# Designing a minibinder against a TIGR02301 family protein

The target is a TIGR02301 family protein from Pseudohoeflea suaedae.

Target sequence: MFAFVGIGVVDAAKAQSVSTATPAEVTGATRYDKKLLRLAEILGSLQYLRNLCGETGESVWRETMEKLLDAEAPDDELRHERLTAGYNRGFRTFASVYTSCSDAAVEAEARYRGEGESLTADIVARYGN

Starting binder: MKYNFKNQYEYAEYLAEKEMKKNPKLKKFYGIILIALLLIGFESKEEAVKFLYKYLDIIEKKQ

Predicted complex (target, then binder):
């Protein structure tokens, strides 16, 4: 029998036998919310990059984000605020790096559109697991 | 009609709402469907419809 013996072995054995999981949390909703938060960040980044490299003054990704919020957080103020913060964080990510359209900014937009496309498919495929 | 990003948004919204009327259980996917349609950047109504039904097929298989 291999024994992991040390001064803290009693605590290690207790930690090994007891996962300090958060089983009371809605785990499925938590995993979904992480994906949704990333999606919100992507929309914010795309809004900045779209205005930088596309039509200036366009707000389509922001409007689409508002539709997402209405569908996902109609009566959940905290969730609404978290998703909105994610969107704003995504916007700031590229506003702090790119001030004019460049090949790098164009490539970033393409990468984020691709990630967003994969993420929406994953959300739908995993919904209700 | 000439397709720019605003017109794509308007048509994507129309399509998504039309499908939500057919199946109210899809209302919770409205935001995701709208986002997905805009991400592909369709250049014609036919492209938008093809993508939408591909996406709806995935959703309906889970029901």
């Amino acid at each position: 029998m291999f024994a992991f013996v040390g001064i803290g072995v009693v605590d290690a054995a207790k930690a090994q036998s007891v996962s300090t999981a958060t089983p009371a949390e809605v785990t499925g909703a938590t995993r979904y919310d992480k994906k949704l938060l990333r999606l919100a960040e992507i929309l914010g980044s795309l809004q900045y990059l779209r205005n930088l490299c596309g039509e200036t003054g366009e707000s389509v990704w922001r409007e689409t984000m508002e539709k997402l919020l209405d569908a996902e957080a109609p009566d959940d103020e905290l969730r609404h605020e978290r998703l909105t913060a994610g969107y704003n964080r995504g916007f700031r990510t590229f506003a702090s790096v790119y001030t004019s359209c460049s090949d790098a900014a164009v490539e970033a937009e393409a990468r984020y559109r691709g990630e967003g496309e994969s993420l929406t498919a994953d959300i739908v495929a995993r919904y209700g697991n | 009609m000439k397709y720019n990003f605003k017109n794509q948004y308007e048509y994507a919204e129309y399509l998504a709402e039309k499908e939500m009327k057919k199946n109210p259980k899809l209302k919770k996917f409205y935001g995701i469907i709208l986002i997905a349609l805009l991400l592909i950047g369709f250049e014609s109504k036919e492209e938008a419809v093809k993508f939408l039904y591909k996406y709806l097929d995935i959703i309906e298989k889970k029901q």

Every structure and outcome described here comes from computational prediction rather than measurement.

1. We begin with two replacements in the binder, I32R and L38I, and predicted affinity is severely compromised. In the starting design, both residues sit on the second helix: I32 lies against the target's T120 and I123, while L38 meets its W61 and T64 and makes a backbone hydrogen bond with its R113. The variant cannot be placed reliably on the target. Burying arginine's charge may be costly, but we cannot separate the two replacements. The starting binder remains our working design.

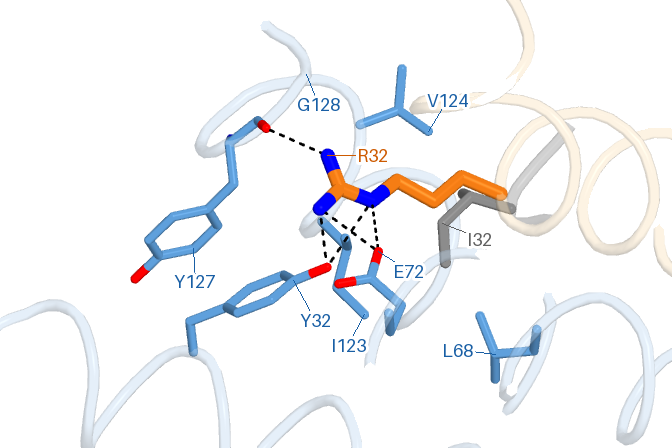
I32R near the target's L68, E72, I123 and V124, with the old side chain in gray, the new one in orange and target residues in blue. Each close-up shows one of several predicted models, with close polar atoms joined by dashes; the text goes by what most predictions agree on, which may be fewer bonds.

2. With I40T, on the second helix, predicted binding holds about level. Isoleucine and threonine alike only graze the target's R113 and E117, which suggests that this position contributes little. Some contacts shift elsewhere, with no net benefit, and we keep I40.

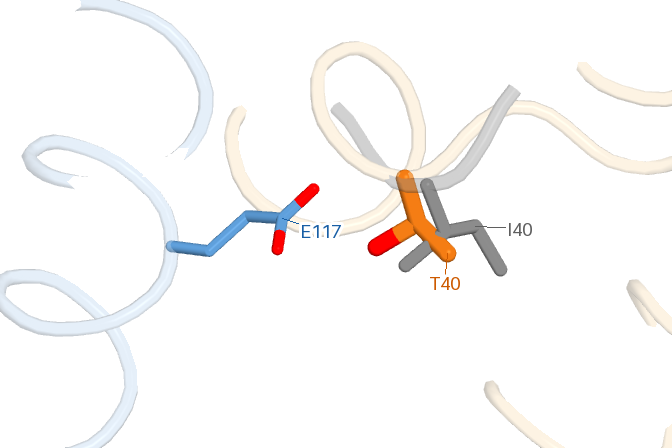
I40T beside the target's E117.

3. Predicted affinity for the variant with Y9F and L39Y goes down sharply. The binder's Y9, on the first helix, rests on the target's V60, E63 and T64, and L39 fits among the target's W61, R113, G116 and E117. No trustworthy bound arrangement emerges for the variant. Tyrosine may be too bulky for the leucine's site, although losing the hydroxyl at position 9 could also matter. We keep neither replacement.

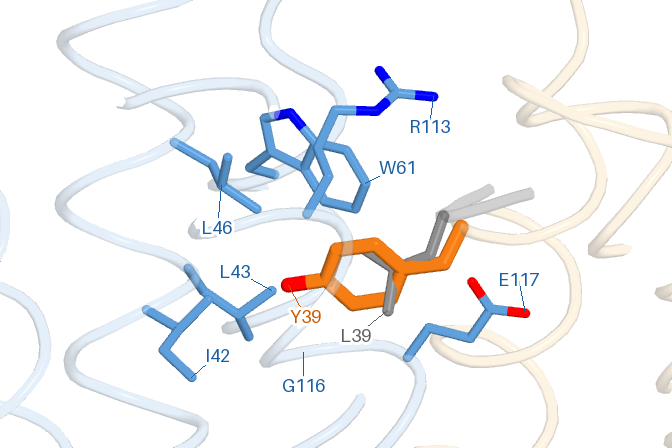
L39Y among the target's L43, L46, W61, R113 and E117.

4. If the binder is given A36L, it is expected to bind the target worse. This second-helix alanine just brushes the target's T120, whereas leucine presses against T120 and A121. Meanwhile, the binder's I32 and Y55 both lose T120, and its F5 loses the target's W61. The larger side chain seems to gain contact at the expense of other residues, so alanine stays.

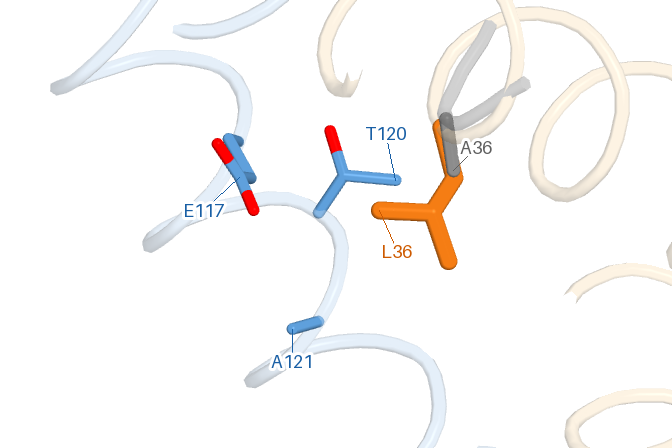
A36L with the target's E117, T120 and A121.

5. For Y9K with F29M, the prediction is an improvement over the working design. Lysine keeps contact with the target's V60 and forms a salt bridge with its acidic E63. On the second helix, methionine retains the target's V124 and trades its Y127 for its Y32, I123 and G128. Charge pairing and a flexible nonpolar chain may both help, even though the binder's E13 loses its salt bridge to the target's K67. Neither replacement is tested alone, and both enter the working design.

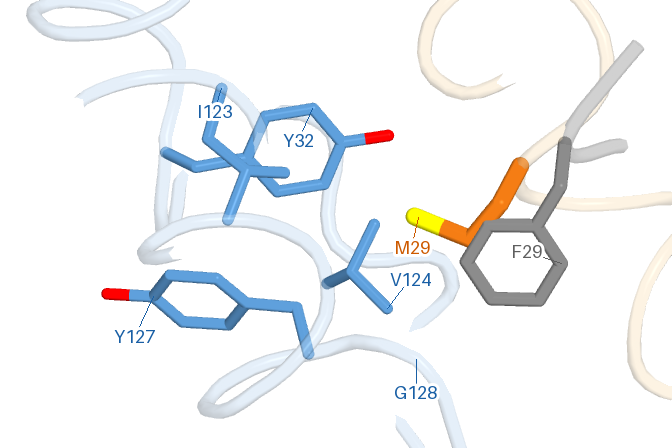
F29M near the target's Y32, I123, V124, Y127 and G128.

6. I32Y leaves predicted affinity badly compromised. The tyrosine keeps the isoleucine's partners, adds the target's L68 and V124, and hydrogen-bonds to its E72. However, the binder's M29 loses the target's Y32 and I123. The ring may be disturbing its neighbor's fit, though the contacts alone do not explain so large a drop. We retain I32.

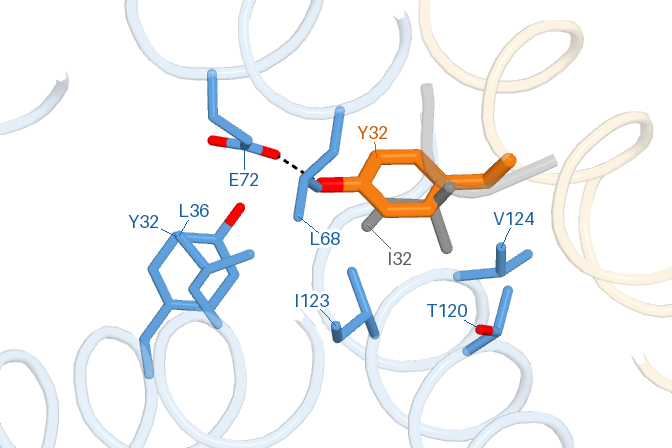
The binder's I32Y among the target's L68, E72, T120, I123 and V124.

7. With A36E and L39M, modelled binding worsens greatly. In the working design, A36 touches the target's T120, and L39 nestles between its W61, R113, G116 and E117. The variant has no dependable bound structure to inspect. Glutamate might be repelled by the target's E117, or methionine might fill the leucine's site poorly. Both are discarded.

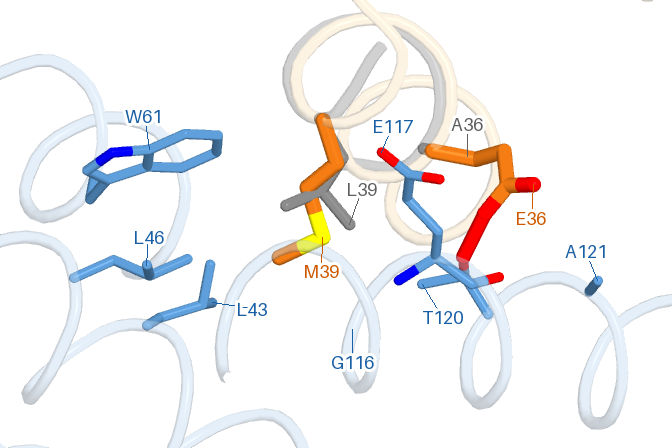
L39M and A36E with the target's L43, W61, E117 and T120.

8. Predicted affinity for the variant with F5W and Y55F goes down. On the first helix, F5 contacts the target's R50, E58, V60 and W61, but tryptophan keeps only E58 and V60. On the third helix, removing the Y55 hydroxyl costs a hydrogen bond to the backbone of the target's A121, although the ring stays in contact. Either loss could account for the result, and the working design stands.

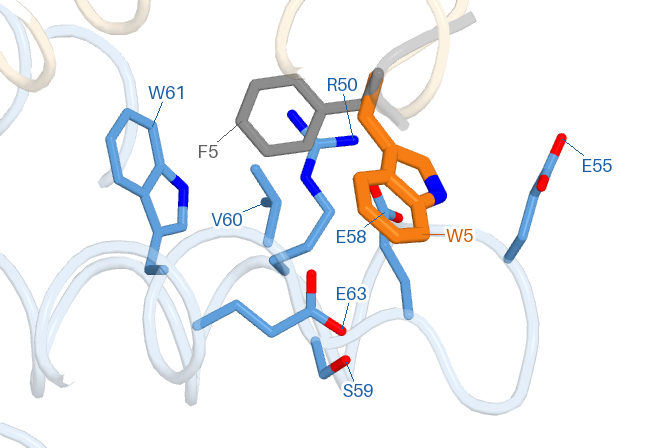
F5W near the target's R50, E58, V60 and W61.

9. Given I35T and L38V, the binder is expected to bind about as well as before. At position 35, on the second helix, threonine still reaches the target's L39 and L43, and exchanges its L68 and T120 for T64. Valine loses the target's T64 but preserves the W61 contact and the backbone hydrogen bond with R113. These smaller side chains appear tolerable together, but offer no gain and are not carried forward.

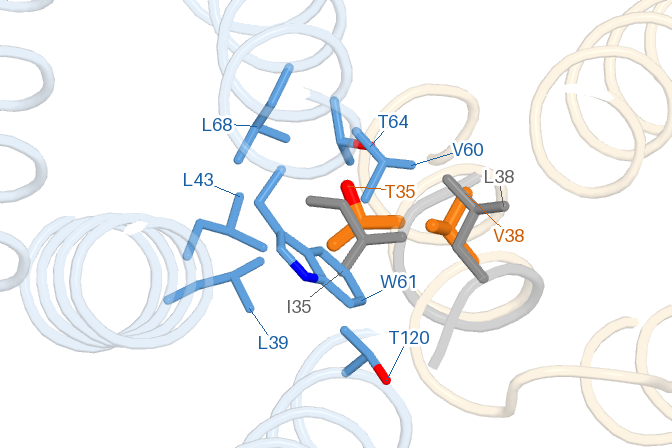
I35T and L38V with the target's L39, L43, W61, T64 and L68.

10. For I32L with A36S, the prediction is a decline from the working design. Leucine keeps the target's T120 and I123 and adds its L68, while serine makes only glancing contact with T120, where alanine sat closely. As with I32Y, the binder's M29 loses the target's Y32 and I123. That hints that shape at position 32 matters to its neighbor, but the polar serine may share the blame. We drop both.

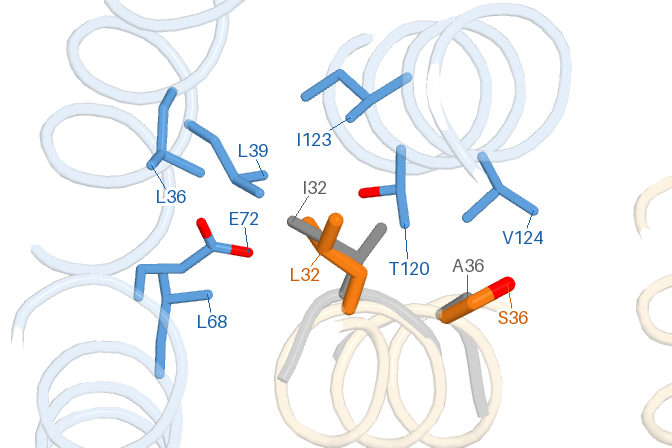
I32L and A36S near the target's L68, T120, I123 and V124.

11. With M29S, computed affinity is severely weakened. Methionine spans the target's Y32, I123, V124 and G128, whereas the short, polar serine only skims its G128 and N129. Since this replacement comes alone, it is good evidence that nonpolar reach matters here. M29 stays.

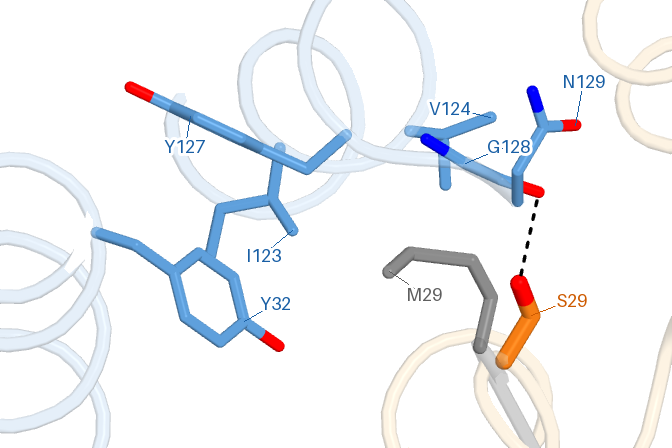
M29S with the target's Y32, I123, V124, G128 and N129.

12. With F5I and L38W, predicted binding worsens markedly. Of the phenylalanine's partners on the target, isoleucine retains only V60. Tryptophan touches the target's V60, W61 and T64, but the backbone hydrogen bond with R113 disappears. Poor coverage at position 5 and crowding at position 38 are both plausible causes, and neither replacement is kept.

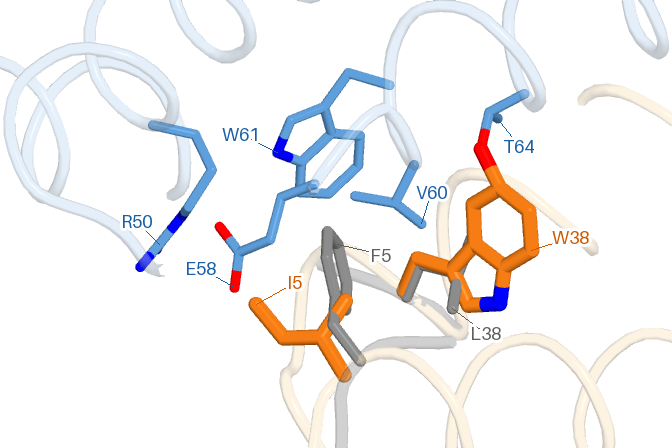
L38W and F5I near the target's R50, E58, V60, W61 and T64.

13. Predicted affinity for the variant with F5Y and L38V falls. Tyrosine, like tryptophan at position 5, loses the target's R50 and W61. Valine still touches W61, but this time lacks the hydrogen bond with the target's R113. Because L38V is tolerated alongside I35T, tyrosine is the likelier culprit, though that comparison does not isolate it. The working design is unchanged.

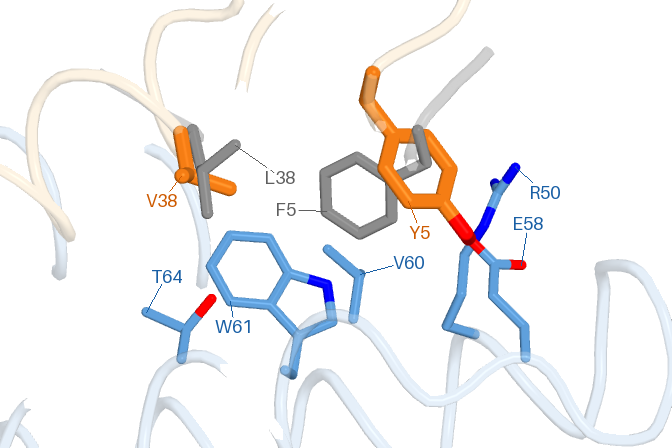
F5Y and L38V with the target's R50, E58, V60, W61 and T64.

14. If we give the binder I58M, it is predicted to bind much as before. This third-helix isoleucine touches the target's A125, and methionine extends to its A121 and V124 as well. The broader contact brings no clear benefit, perhaps because a flexible chain is costly to hold still. We leave I58 in place.

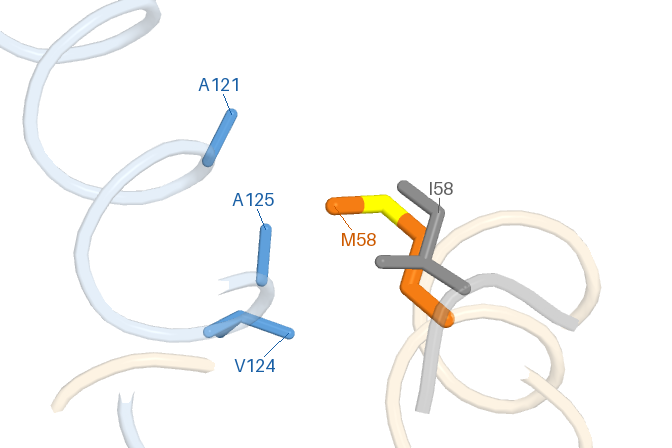
I58M beside the target's A121, V124 and A125.

15. For F5L with K62S, predicted affinity rises above that of the working design. Leucine preserves contact with the target's R50, E58, V60 and W61, unlike the other replacements tried there. In the binder's terminal loop, lysine just reaches the target's N129, while serine lightly brushes its V124, A125, G128 and N129. The binder's I58 also gains the target's V124. These modest shifts do not tell us which replacement helps, and both join the working design.

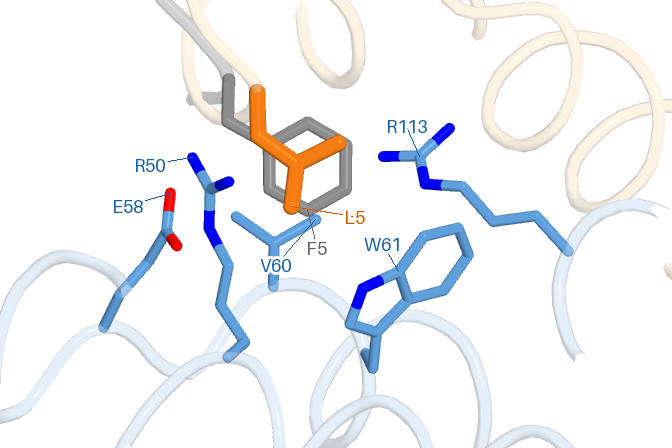
F5L among the target's R50, E58, V60, W61 and R113.

16. With I58L, predicted affinity is improved. Leucine adds the target's A121 to the V124 and A125 contacts that isoleucine makes. The binder's Y55 also gains a hydrogen bond to the backbone of the target's E117, and its I32 reaches V124. Methionine touched the same target residues without benefit, so leucine's shape or the updated working design may make the difference. We keep this replacement.

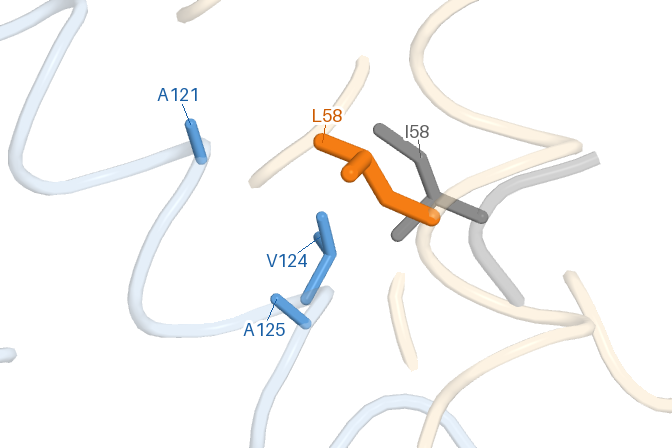
I58L beside the target's A121, V124 and A125.

The best design overall carries F5L, Y9K, F29M, I58L and K62S. It is predicted to bind far better than the starting binder, with a confidently modelled interface.

Final binder: MKYNLKNQKEYAEYLAEKEMKKNPKLKKMYGIILIALLLIGFESKEEAVKFLYKYLDLIEKSQ

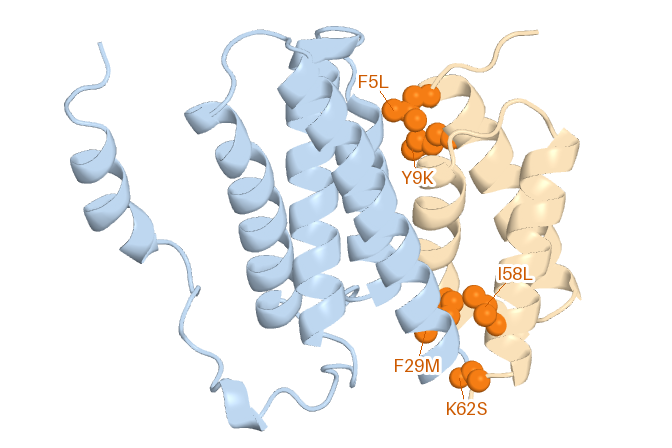
The final complex, with the target in pale blue, the binder in pale orange and side chains that differ from the start as orange spheres.

What does this target want from a binder? The predictions favor a nonpolar face on the binder's second helix. M29 and I32 cover the region around the target's I123 and V124, I35 meets its L39 and L43, and the binder's L38 and L39 lie against the target's W61 while making backbone hydrogen bonds with its R113. Position 36 does best as a small alanine, while positions 35 and 38 tolerate some trimming together.

On either side, the favored combination has leucine at binder position 5, lysine at 9 opposite the target's E63, a hydrogen-bonding tyrosine at 55, leucine at 58 and serine at 62. The predictions argue against serine at 29, tyrosine at 32 and leucine at 36. Paired replacements also cast doubt on charges at 32 or 36, larger rings at 5 or 38, and replacing the binder's L39. Throughout, they tend to favor side chains that fit without disturbing their neighbors over those that simply touch more of the target.